# Substitutions in a minibinder against a Streptomyces histidine kinase

The target was a histidine kinase from Streptomyces, possibly a single domain of it.

Target sequence: MLTVLVLASIARAPGLIAQAEGVPEVHVLSHTHDSVLALARARILLPDVFVIDLSAMFTPDAASVVHRARRIEPACTVVVHADGQVIGVVRPDTATDKDRGAGGRLTDTLRGLAG

Starting binder sequence: MSVREALEEFLRDYRYWKRRARISLERLAREVEERGFSRERVRAEASFIIRIFFRNIRRAFRRFLREVFQ

Here is the predicted structure of the unmutated complex.
Amino acid sequence: MLTVLVLASIARAPGLIAQAEGVPEVHVLSHTHDSVLALARARILLPDVFVIDLSAMFTPDAASVVHRARRIEPACTVVVHADGQVIGVVRPDTATDKDRGAGGRLTDTLRGLAG
Amino acid sequence: MSVREALEEFLRDYRYWKRRARISLERLAREVEERGFSRERVRAEASFIIRIFFRNIRRAFRRFLREVFQ
């Protein structure tokens, strides 16, 4: 069972939730468009995966949100998504960004992380 | 899938969501101590955690019923 938190605009969140919940064993715990609220919820709900959608965010803060998400303890996997594609995956147990999953659909990334 | 197997699957999911709710409430307590939340915010966050728990339990129970009675 893989738990997911989604940070995305109001317009984009339903599509991302549908994609995520289309994967067996994946459960979206919560979604929000507010990065401060998303980070607070990540610290409390402890999702396995934090999906951050960039194409709909208030943009110069994207790197800051990813940085803050990576500092949550215990760490979760951070999936960075933009324009219908996963553009980065940062796992909590990696010393580098070697596990970057550039290119590909969110469903494929989540399927890999669930199994 | 047998009825026994469907029941065992549901009970595993129920225990999972119950455990996650407990952990999230403990994390909320730490956030309150560290950051200082208003009484209203504590109530709202606790209610939110409980709603997530029950929503997922209901989802698991509906799947159990489909597996047994479909």

All structures and binding effects described here were inferred by computation rather than observed in experiments.

1. The first variant combined R20K+S47V. In helix 1 of the binder, R20 lay against target T3 and hydrogen-bonded to it and to the backbone of L45 and L46; S47, in helix 2, had no steady partner. Against the starting design, the pair was predicted to give a better binder, which became the parent, the design on which further substitutions were made. K20 kept only the bond to target L46, while binder F53 gained contact with target L45 and binder F48 left target S30. The smaller cation may have let the helices settle differently, although neither substitution was tested alone.

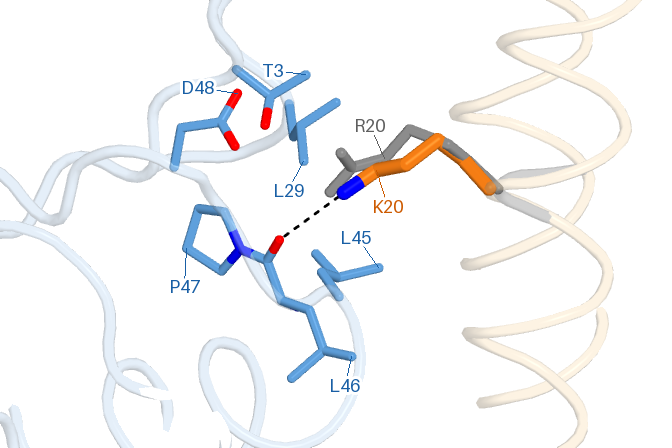
R20K near target T3, L45 and L46, with the old side chain gray, the new one orange and target residues blue. Only one of the repeated predictions is pictured each time, with dashes for its possible hydrogen bonds; the text follows the consensus of the predictions, so the two can differ.

2. F53I+R59E altered helix 2, where F53 rested on target L45 and R59 formed a salt bridge with target E21. Our calculations indicated that the pair disfavored complex formation, and the parent was retained. Neither new residue held a steady contact. Isoleucine probably lacked the ring's reach, and glutamate could not pair with the acidic E21; either change could have been responsible.

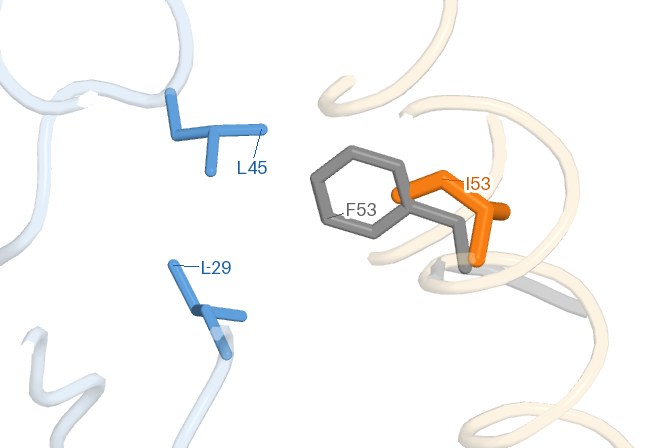
F53I with target L29 and L45.

3. In I23Y+R35E, both sites lay in helix 1: I23 grazed target L46, and R35 sat near the like charge of target R43. The sequence containing them was predicted to bind far more loosely and was discarded. It could not be placed reliably on the target, so no contacts explained why a seemingly helpful charge reversal, combined with a bulkier residue at 23, fared so poorly.

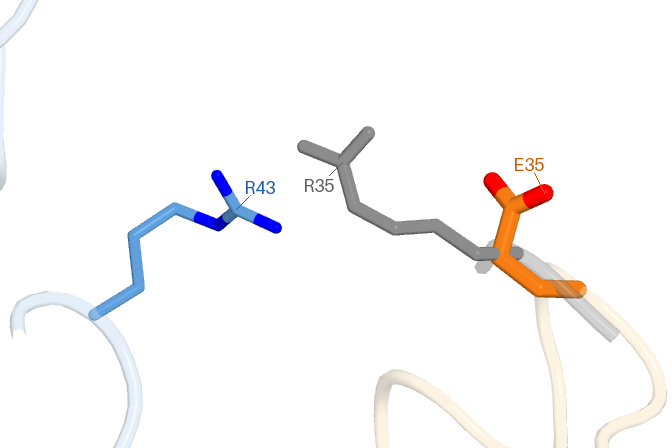
R35E with target R43.

4. K20Q replaced the lysine that hydrogen-bonded to the backbone of target L46. Against the parent, it was predicted to leave a far poorer binder, and lysine stayed. No dependable bound arrangement emerged. Glutamine can also donate hydrogen bonds, so the result suggested a need for the positive charge or the reach that lysine and arginine share.

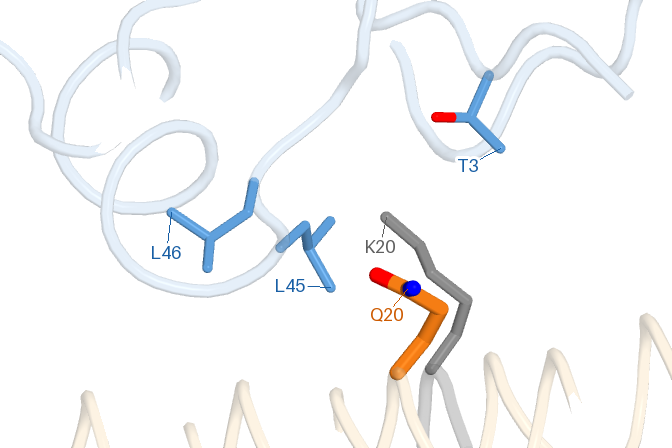
K20Q with target T3, L45 and L46.

5. K20N+N56W changed the same lysine together with N56 of helix 2, which only brushed target H27 and L29. The calculations indicated that the pair strongly disfavored complex formation, and it was dropped. The binder's placement was again uncertain. A neutral amide at 20 could have sufficed to explain this, as with K20Q, leaving the effect of tryptophan unknown.

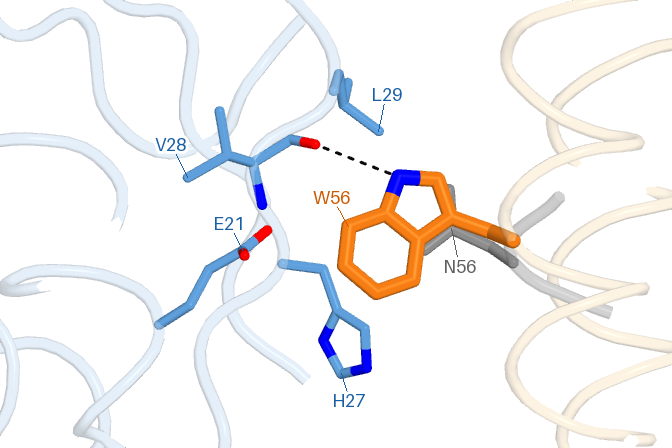
N56W with target E21, H27, V28 and L29.

6. N56L changed only the asparagine at the edge of target H27 and L29. The sequence containing it was predicted to bind more tightly and became the parent. L56 settled against target H27, although binder Y16, W17 and L28 lost contact with target T3, L29 and I44, respectively. A nonpolar side chain probably covered the histidine ring better than the polar amide had.

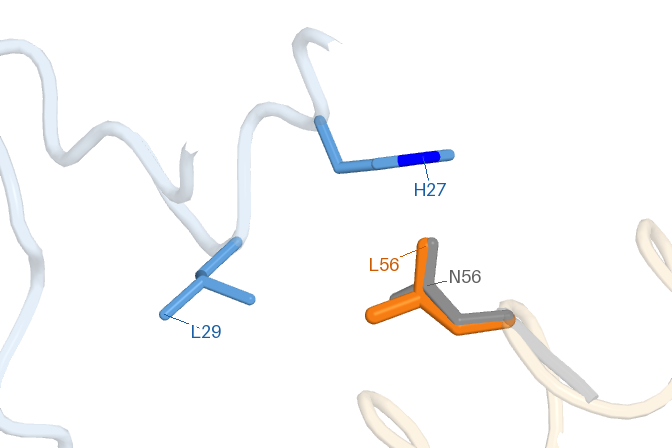
N56L with target H27 and L29.

7. Y16F removed the hydroxyl from a helix 1 ring that lay against target M1. Relative to the parent, predicted binding was essentially unchanged, and tyrosine was kept. F16 made the same contact, suggesting that the hydroxyl contributed little.

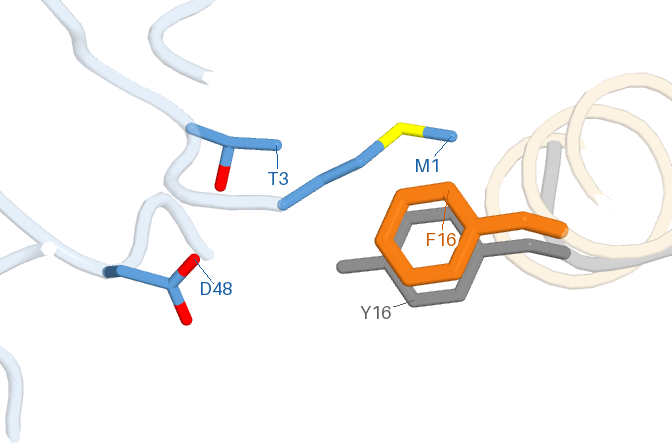
Y16F with target M1, T3 and D48.

8. D13V+R59K replaced a helix 1 aspartate touching target M1 and the arginine paired with target E21. Our calculations indicated that the pair was about neutral toward complex formation, and it was not adopted. V13 still touched M1, but K59 formed no lasting contact. Unless valine offset a loss, the salt bridge was dispensable, which pointed to the missing ring or the added negative charge as the fault in variant 2.

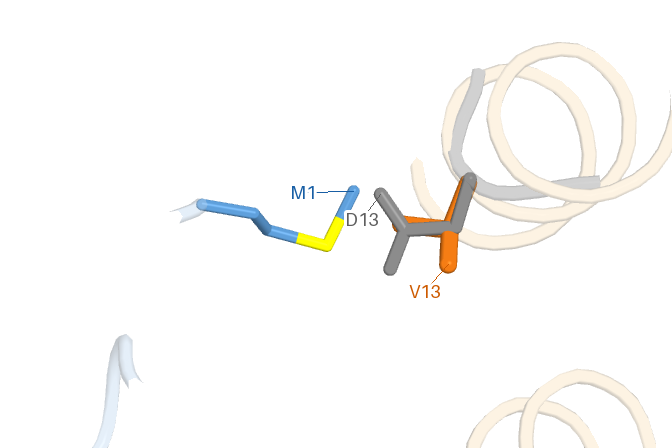
D13V with target M1.

9. F37M+F48H changed a loop residue with no steady target contact and a helix 2 ring that leaned on target R41. The resulting sequence was predicted to bind more tightly and became the parent. H48 stayed against R41 and hydrogen-bonded to both it and target S30, whereas M37 remained unengaged. Binder E45 gained a salt bridge to target R41, and binder L28 and R35 came against target I44 and R43, respectively. A polar ring plausibly suited this polar patch, but a contribution from M37 could not be excluded.

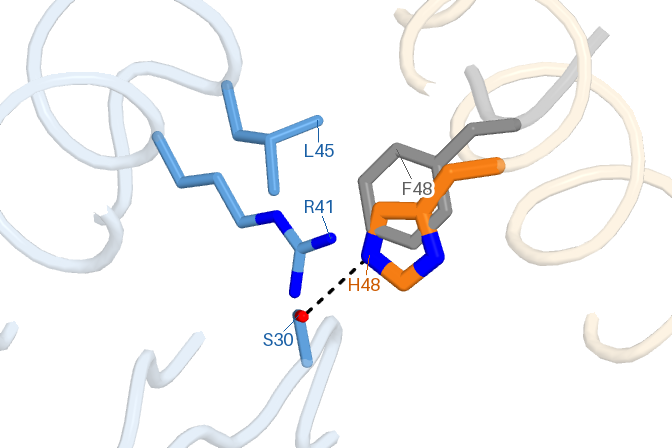
F48H with target S30, R41 and L45.

10. D13F+E31Q altered helix 1, where D13 touched target M1 and E31 formed a salt bridge with target R43 while resting on I44. Against the parent, the pair was predicted to give a far poorer binder and was rejected. F13 and Q31 preserved the packing, but the salt bridge vanished, as did the packing of binder R35 on target R43. The lost charge was a likely cause, though bulk at 13 might also have mattered.

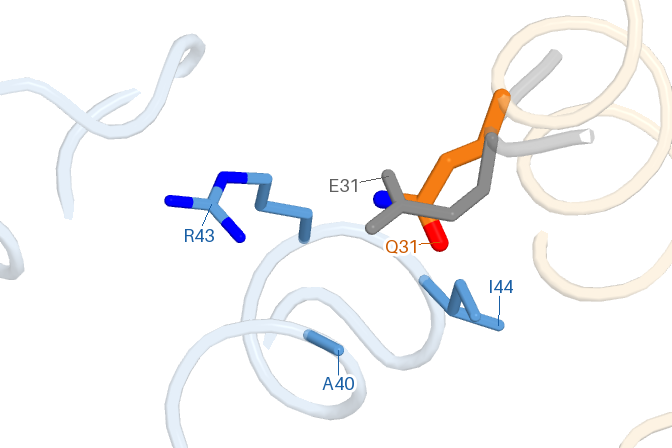
E31Q with target A40, R43 and I44.

11. E31I+F53Y exchanged that bridging glutamate and added a hydroxyl to the ring lying on target L45. The calculations indicated that the pair greatly disfavored complex formation, so the parent stood. I31 touched target R43 and I44, and Y53 stayed on L45, but binder D13 and Y16 lost target M1. Nonpolar contact apparently could not replace the charge pair, although the tyrosine's share was unresolved.

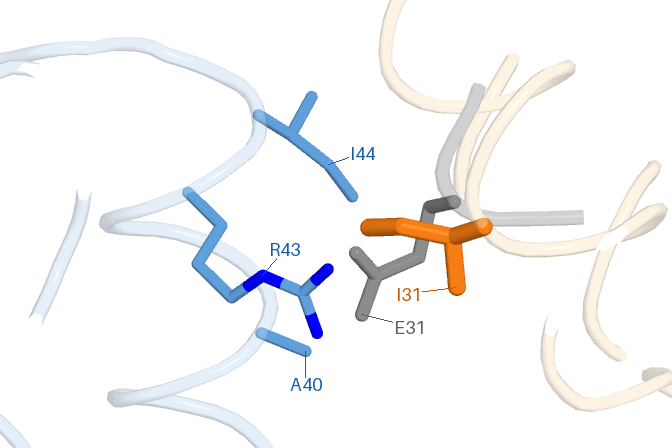
E31I with target A40, R43 and I44.

12. L28R put a charged residue in place of a helix 1 leucine packed against target I44. This sequence was predicted to bind much more loosely and was set aside. The model gave no trustworthy complex. Arginine probably matched the nonpolar I44 poorly and may have been repelled by nearby target R43.

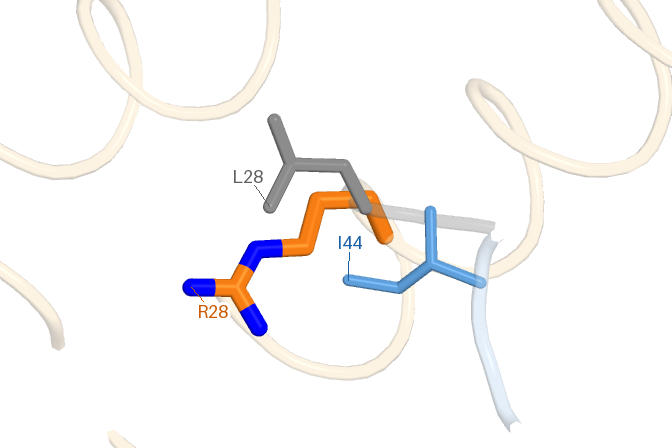
L28R with target I44.

13. Y16A+L56R replaced the binder residues covering target M1 and H27, respectively. Compared with the parent, the variant was predicted to be a far poorer binder and was not kept. R56 formed a salt bridge with target E21 and a hydrogen bond to the backbone of V28. However, neither A16 nor binder D13 held target M1, and binder K20 and R55 lost their bonds to the backbone of target L46 and L29. The new polar contacts apparently did not repay these losses, which could not be assigned to either substitution alone.

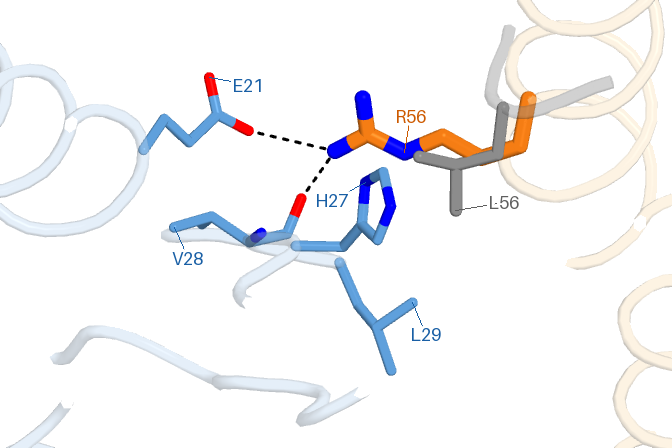
L56R with target E21, H27, V28 and L29.

14. I52V shortened a helix 2 side chain that touched target L29 and L45. Our calculations indicated that it was roughly neutral toward complex formation, and isoleucine remained. V52 reached only L29, and binder H48 lost its hydrogen bond to target R41. Neither lost interaction therefore seemed essential.

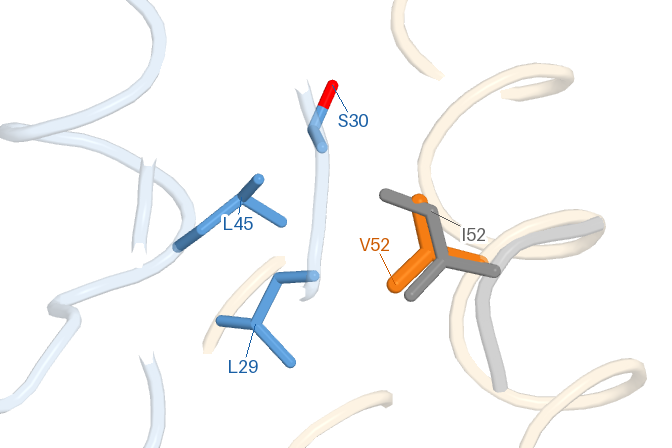
I52V with target L29, S30 and L45.

15. S24W greatly enlarged a helix 1 residue lying against target I44. The sequence containing it was predicted to bind about as tightly as the parent, which was retained. W24 spread across target L29, I44 and L45 and hydrogen-bonded to the L45 backbone. Meanwhile binder K20 lost target L46, binder I49 lost target I44, and the binder's own R41 approached target R41. The gains and costs may have cancelled.

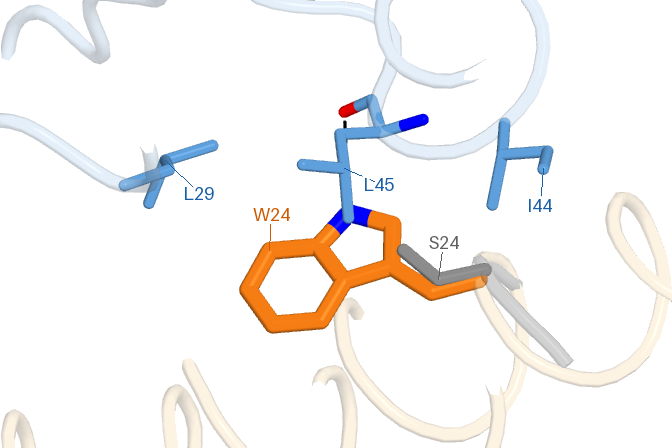
S24W with target L29, I44 and L45.

16. E31W changed only the glutamate that paired with target R43 and touched I44. Against the parent, it was predicted to leave a poorer binder, and glutamate stayed. W31 lay on target A40 and R43 without a salt bridge, while binder R35 and I49 lost their packing. Together with variants 10 and 11, this supported a preference for negative charge at 31.

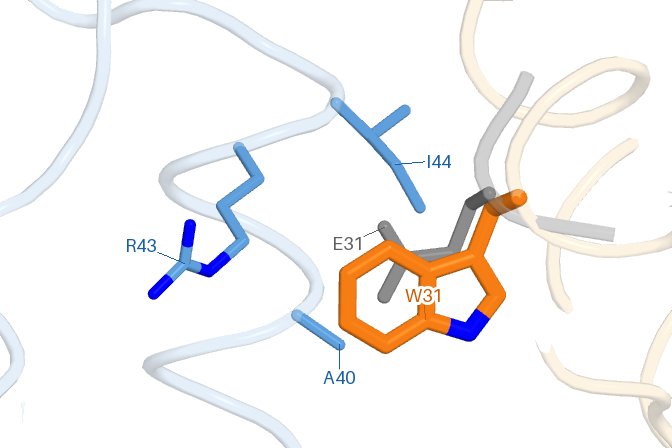
E31W with target A40, R43 and I44.

17. R27G removed a helix 1 side chain that hydrogen-bonded to the backbone of target R43 and E73 and lay across I44 and L46. The calculations indicated that it was about neutral toward complex formation, and the parent was kept. G27 scarcely reached I44, binder S24 shifted from target I44 to L45, and binder K20 lost its bond to target L46. The contacts did not explain why so much could be removed at so little cost.

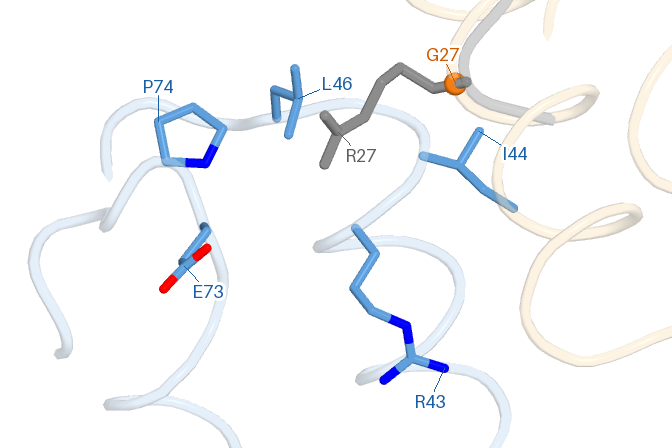
R27G with target R43, I44, L46 and E73.

The best design overall was variant 9, carrying R20K+F37M+S47V+F48H+N56L. It was predicted to bind far better than the starting design, with a confidently modelled interface.

Final binder sequence: MSVREALEEFLRDYRYWKRKARISLERLAREVEERGMSRERVRAEAVHIIRIFFRLIRRAFRRFLREVFQ

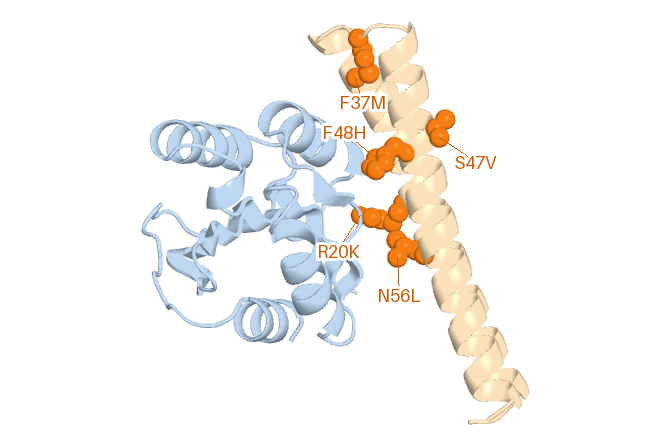
The final complex, with the target pale blue, the binder pale orange and side chains that differ from the start as orange spheres.

The predictions favored a binder that covered the target's nonpolar L29, I44 and L45 and met the surrounding polar groups with suitable partners. The clearest preferences were a long cation at binder position 20, lysine in the best design, near the backbone of target L46; leucine at 28 against target I44; glutamate at 31 opposite target R43; and leucine at 56 on target H27. Paired substitutions gave less certain support for histidine at 48 beside target S30 and R41, phenylalanine at 53 on target L45, and an aromatic ring at 16 on target M1.

The predictions disfavored neutral amides at 20, arginine at 28 and loss of the acid at 31. Binder positions 24, 27 and 52 tolerated the substitutions tried, so adding or removing contacts was not by itself a reliable guide to predicted binding.